The site on this target, a DUF2188 domain-containing protein from Caulobacter, mixes acidic side chains with small residues that leave the backbone exposed, and a few hydrophobic groups. An antibody Fv covering it has to replace the water around the polar groups while fitting against the rest.

Target: MNKSLGERIVITVCRNEGLWAAEEAGVYFGASADKDIAKASAAKRARERMGQGHTCQIRISGEHGFAI

Starting Fv: VH: QVQLVQSGAEVKKPGSSVKVSCKASGYTFTSRSIHWVRQAPGQGLEWMGWITPLNGSTQYNEKFKGRVTITADKSTSTAYMELSSLRSEDTAVYYCARSDNALAYWGQGTTVTVSS VL: DIQMTQSPSSLSASVGDRVTITCKASQNIYRFLAWYQQKPGKAPKSLISSASNLQSGVPSRFSGSGSGTDFTLTISSLQPEDFATYFCQQRFNDVRTFGQGTKVEIK

A model of the two together, with the target as the first chain:
Amino acid sequence: MNKSLGERIVITVCRNEGLWAAEEAGVYFGASADKDIAKASAAKRARERMGQGHTCQIRISGEHGFAI
Amino acid sequence: QVQLVQSGAEVKKPGSSVKVSCKASGYTFTSRSIHWVRQAPGQGLEWMGWITPLNGSTQYNEKFKGRVTITADKSTSTAYMELSSLRSEDTAVYYCARSDNALAYWGQGTTVTVSS
Amino acid sequence: DIQMTQSPSSLSASVGDRVTITCKASQNIYRFLAWYQQKPGKAPKSLISSASNLQSGVPSRFSGSGSGTDFTLTISSLQPEDFATYFCQQRFNDVRTFGQGTKVEIK
């Protein structure tokens, strides 16, 4: 955990408009009725960002019963 | 060439209901949610709710819960909004809009006039 | 519900002026904010998604900034066609909320 980096990318798998989706910086992608498809989309995006030199974290919202 | 075409203007009496249609074309209808937004004369935008046609999931603005029903017919690529127990305050232009990462595509609007 | 408060409610400005409109959320909405432009008698037009992402076909004089609770739409050099009402909208939760709108009048 480093203060002031601001370069850690968070990709969140969550519910949006009744579907599972992945989200990065307020942009949804990989929407599906199938949670595993949305998770795969998040993993693909994380690999792309890491290939660009970023540190990534994937979060799965709602596994503990809330979105935040 | 995404297009949302709404049904025509309506004049209604208080206590009645109105059902506005929104026919979508130029994309896969089930791939995105449809939102309904209204605007009373001289007023701001008021979000009413959305439907995701793929699974029929809906969310409503609590202000309208109990009076508004949003549905979708996948076979005709058409969304509907029905507002019951109409009041003069329901006089407005009603819009449908397709949601991407914003409400990017809007219908032309349907004027509903509730005259006392 | 998340309340969205815009300011000012209206403003008058000259062509070429820099115009700033603010939007404040009642709770953290991260970057889940969109801006719309509406001209009289027309459906709204999407300008900005995700606080700062300019939509296709929108002139570069429009920009958005902010995160958390405080957001700004800026028109760097106001043009006659920018006479309109501007709305913010939060997209953080399933219940969408618009701001009250800001009417921009050209002097």

HC and LC denote the binder's heavy and light chains, each numbered sequentially. All structures and binding outcomes here are computed, not measured. Each trial is compared with the reference, the best design so far.

In the starting model, target Glu17 is surrounded by HC Ser33, His35, Trp50 and Ser99 and LC Arg96. CDR-H2 lies against target Gly18 and Leu19, while CDR-H3, L1 and L2 meet the stretch from Glu23 to Tyr28.

## Trial 1

HC S33A + HC N101L likely makes the Fv a looser binder than the reference. Ser33 in CDR-H1 hydrogen-bonds to target Glu17, and Asn101 in CDR-H3 to the backbone of target Tyr28. Neither new side chain can do this, which may be why no reliable pose emerges.

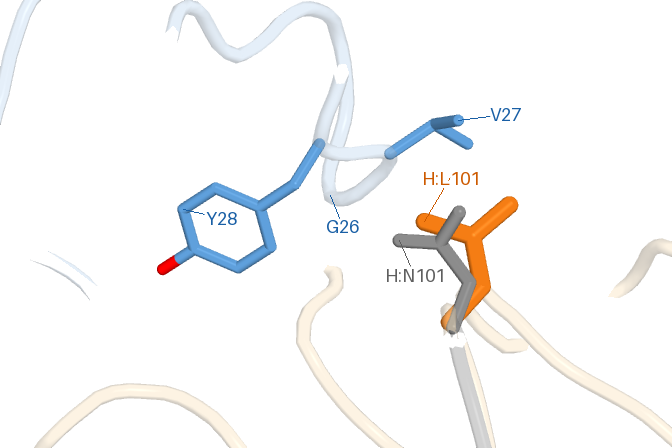
HC N101L overlaid on the earlier pose near target Gly26, Val27 and Tyr28, with the old side chain gray, the new one orange and the target blue. Here and below, any dashes link polar atoms that lie close in one sampled model; the discussion ignores those that don't recur across predictions.

## Trial 2

Judged against the reference, LC Y30L + LC S50R confers diminished predicted binding. Tyr30 has no steady target contact, whereas Ser50 in CDR-L2 hydrogen-bonds to the backbone of target Gly26. Arginine may be too long for that close approach, though the variant cannot be placed with confidence.

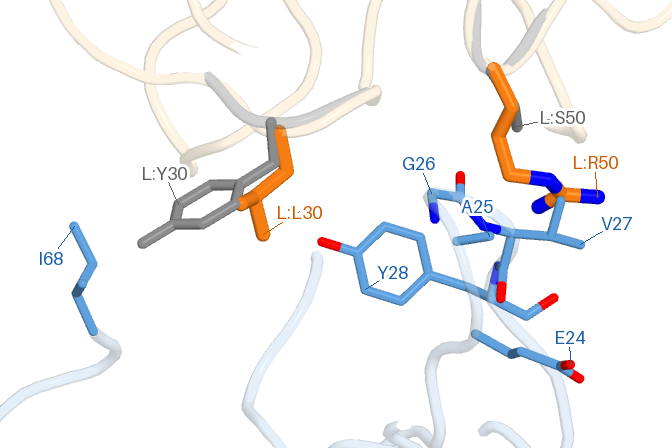
LC S50R and Y30L overlaid on the earlier pose near target Glu24 to Tyr28.

## Trial 3

For HC W50F + LC R31Q, modelled binding holds about steady. Phe50 still lies against target Glu17 but loses tryptophan's contact with Gly18, and Gln31 touches target Ala25 as arginine did. The larger ring and positive charge seem dispensable here, but the reference stays.

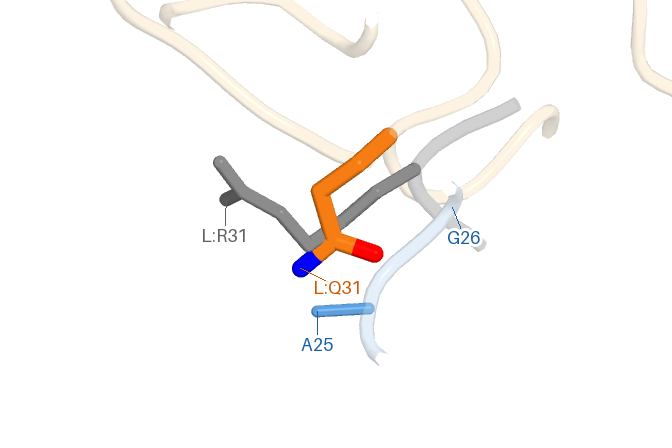
LC R31Q beside target Ala25 and Gly26.

## Trial 4

HC T52I + HC L54Y is predicted to make the binder inferior to the reference. In CDR-H2, Thr52 hydrogen-bonds to the backbone of target Glu17 and touches Leu19, while Leu54 only grazes target Leu19 and Ala33. Either bulkier replacement might crowd the loop, but without a dependable pose the cause stays open.

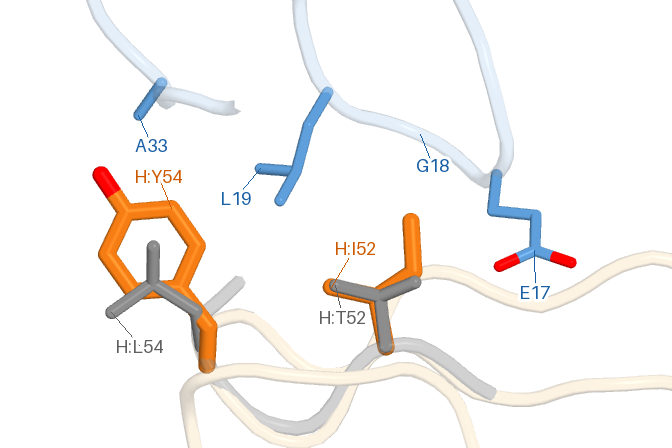
HC L54Y and T52I overlaid on the earlier pose near target Glu17, Gly18, Leu19 and Ala33.

## Trial 5

With HC T52L + LC R96Y, the predicted association improves greatly. Leu52 gives up threonine's backbone hydrogen bond and rests against target Gly18 and Leu19, and HC Asn55 loses its bond to the Gly18 backbone. In CDR-L3, Tyr96 trades arginine's salt bridge to target Glu17 and hydrogen bond to Asn16 for a hydrogen bond to Glu17, still packing against it.

Better nonpolar fit may outweigh the lost polar contacts, though neither edit can be credited alone. Both enter the reference.

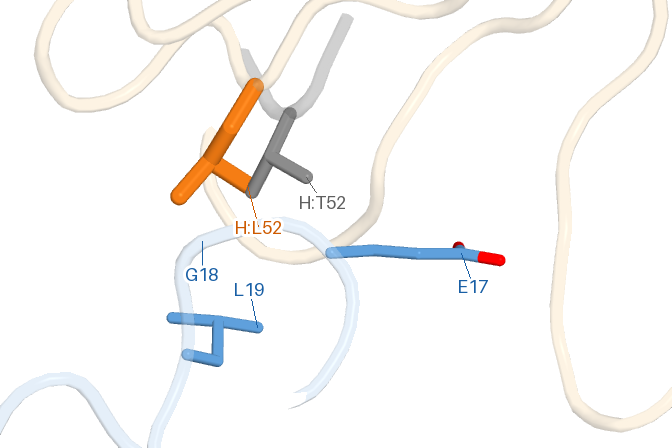
HC T52L beside target Glu17, Gly18 and Leu19.

## Trial 6

Swapping in HC L52V + LC F32H is expected to leave a much weaker binder. Val52 keeps target Leu19 but no longer reaches Gly18. Phe32 in CDR-L1 spans target Glu23, Gly26 and Tyr28, whereas the smaller, more polar histidine retains only Tyr28. Reduced packing at both sites plausibly explains the drop.

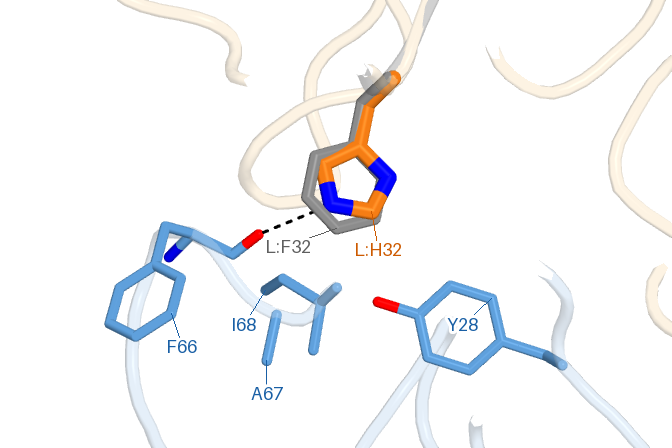
LC F32H near target Tyr28, Phe66, Ala67 and Ile68, with the old binder overlaid on the new pose.

## Trial 7

HC A102T + LC N93R likely makes the Fv a tighter binder. Neither position, in CDR-H3 and CDR-L3 respectively, touches the target steadily before or after, so contacts do not explain the gain. Both edits join the reference.

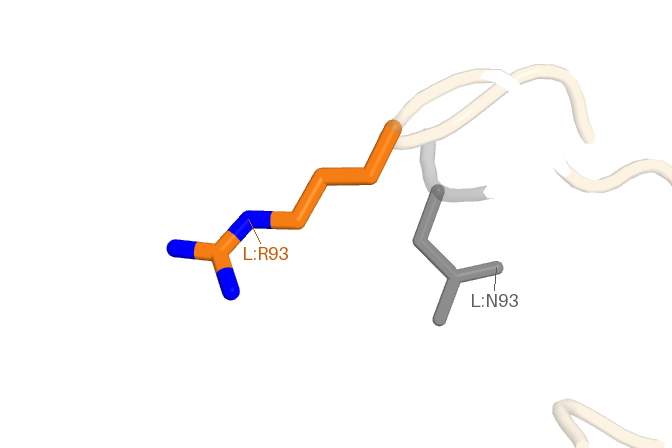
LC N93R, with no target residue close enough to draw.

## Trial 8

Relative to the reference, HC S99V + LC D94W confers sharply diminished predicted binding, with no trustworthy pose. Ser99 hydrogen-bonds to target Glu17. Asp94 in CDR-L3 bonds to target Asn16 and the Glu17 backbone, despite the nearby like charge. Valine lacks the hydroxyl and tryptophan is far bulkier than aspartate, so both could disrupt this network.

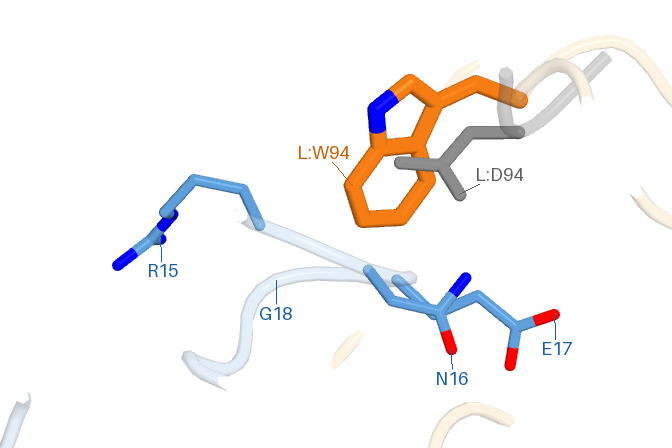
LC D94W overlaid on the earlier pose near target Arg15 to Gly18.

## Trial 9

For HC S33H + LC Y96H, modelled binding deteriorates severely. Ser33 and Tyr96 both offer hydroxyls to target Glu17. Histidine can donate hydrogen bonds too, but is larger than serine and shorter than tyrosine, so the geometry may not suit. The model settles on no convincing pose.

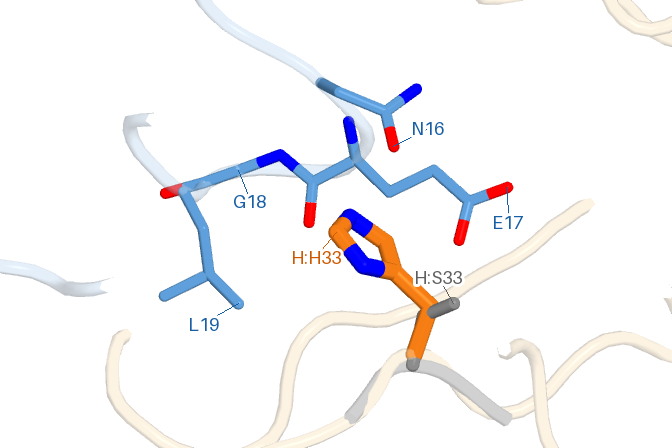
HC S33H overlaid on the earlier pose near target Asn16 to Leu19.

## Trial 10

HC S31D + LC S50T is predicted to make the binder inferior to the reference. Position 31 in CDR-H1 only brushes target Leu19 either way. Thr50 leans against target Gly26 and Val27 but loses serine's hydrogen bond to the Gly26 backbone. Its methyl may misalign the hydroxyl, although the added HC charge could also contribute.

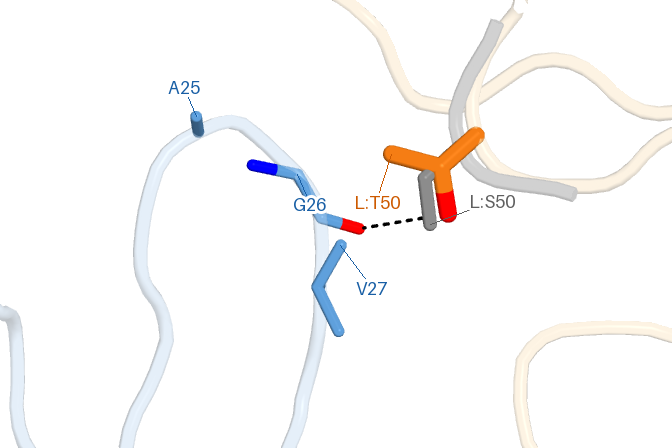
LC S50T beside target Ala25, Gly26 and Val27.

## Trial 11

With LC R31D + LC F32L, the predicted association deteriorates markedly and the pose becomes uncertain. In the reference, Arg31 hydrogen-bonds to the backbone of target Ala25. Aspartate cannot donate that bond and brings negative charge toward an acidic stretch, while leucine lacks the flat ring that covers target Glu23, Gly26 and Tyr28. Either could be responsible.

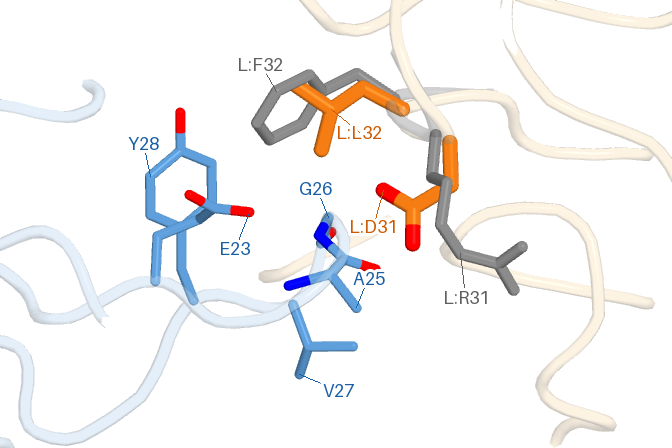
LC F32L and R31D overlaid on the earlier pose near target Glu23 and Ala25 to Tyr28.

## Trial 12

Swapping in HC N101Q + LC Y96R is expected to leave a far weaker binder. Gln101 keeps the bond to the target Tyr28 backbone, but its packing shifts from Tyr28 to Val27. Arg96 regains the salt bridge to target Glu17 and the bond to Asn16, while LC Asp94 loses its Asn16 bond and its packing on both residues. Arginine may compete with Asp94 here.

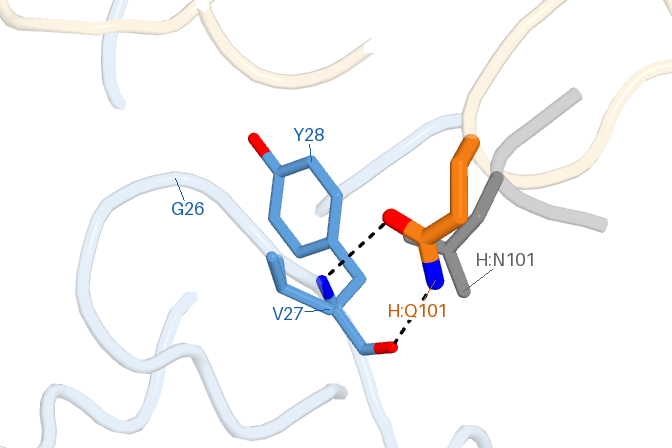
HC N101Q beside target Gly26, Val27 and Tyr28.

## Trial 13

HC N101G + LC Y96R likely makes the Fv a much looser binder, with no credible pose. Glycine removes the amide that bonds to the target Tyr28 backbone, and arginine again replaces the ring against target Glu17. This fits a preference for Tyr96, but both reversions also alter Asn101.

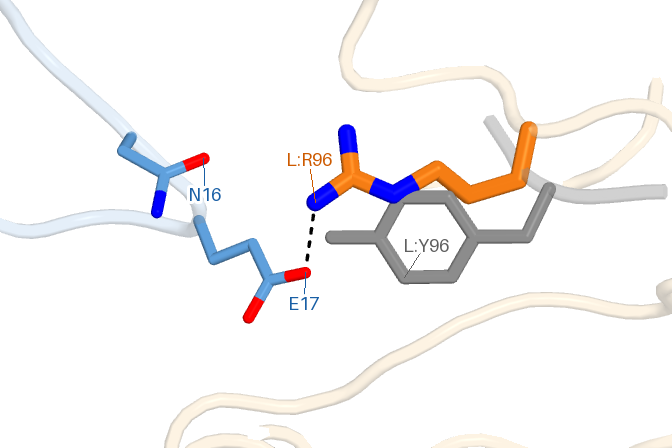
LC Y96R beside target Asn16 and Glu17.

## Trial 14

Judged against the reference, HC S33A + LC D94E confers greatly diminished predicted binding and leaves the pose unresolved. Alanine removes a hydrogen bond to target Glu17. Glutamate extends the Asp94 side chain, perhaps misplacing its bond to target Asn16 or pushing its charge toward Glu17.

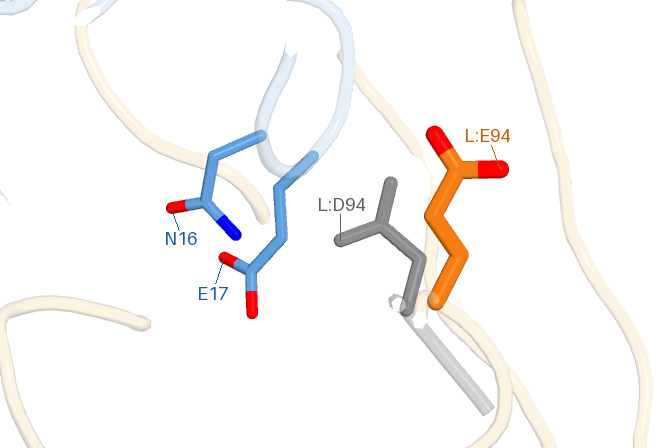
LC D94E overlaid on the earlier pose near target Asn16 and Glu17.

## Trial 15

For LC R91K + LC Y96V, modelled binding deteriorates. Lys91 in CDR-L3 keeps arginine's salt bridge to target Glu17 and adds a bond to Asn16, but Val96 makes no steady target contact. LC Asp94 also lets go of target Asn16, and HC Trp50 of Gly18. Lysine's gains apparently do not cover these losses.

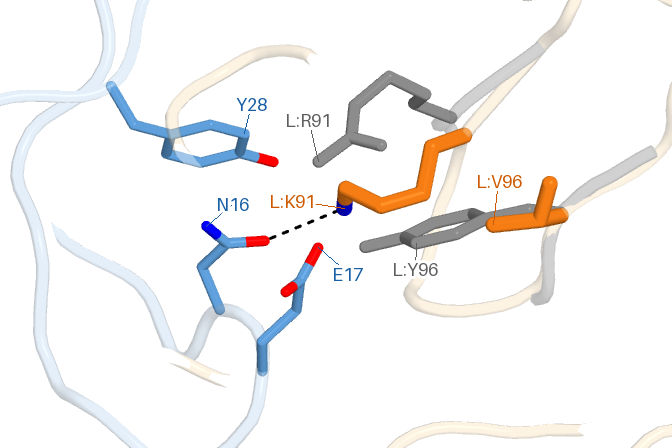
LC R91K and Y96V near target Asn16, Glu17 and Tyr28.

## What the predictions favor

The best design comes from trial 7 and carries HC T52L + HC A102T + LC R96Y + LC N93R. It is predicted to bind far better than the start, with moderate confidence in its interface.

Final Fv: VH: QVQLVQSGAEVKKPGSSVKVSCKASGYTFTSRSIHWVRQAPGQGLEWMGWILPLNGSTQYNEKFKGRVTITADKSTSTAYMELSSLRSEDTAVYYCARSDNTLAYWGQGTTVTVSS VL: DIQMTQSPSSLSASVGDRVTITCKASQNIYRFLAWYQQKPGKAPKSLISSASNLQSGVPSRFSGSGSGTDFTLTISSLQPEDFATYFCQQRFRDVYTFGQGTKVEIK

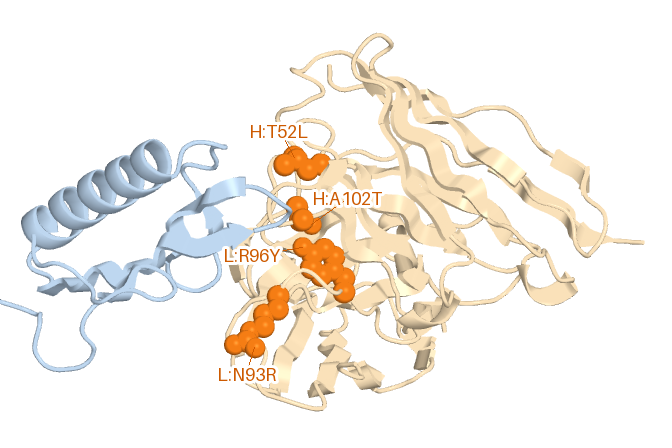
The final complex, with the target pale blue, the binder pale orange and side chains that differ from the start as orange spheres.

The predictions favor enclosing target Glu17 with hydrogen-bond donors at HC Ser33, His35 and Ser99 and LC Tyr96, a positive charge at LC 91 and an aromatic ring at HC 50. The short LC Asp94 holds neighboring Asn16. Nonpolar cover comes from HC Leu52 over target Gly18 and Leu19, and from LC Phe32 across Glu23, Gly26 and Tyr28. The target's exposed backbone suits compact polar groups at LC Ser50 and HC Asn101, and a long polar side chain at LC 31.

Because edits come in pairs, individual preferences remain inferences. The models argue against removing or enlarging the serines around target Glu17, lengthening LC Asp94, shrinking HC Leu52 or LC Phe32, or trading LC Tyr96 for another salt bridge.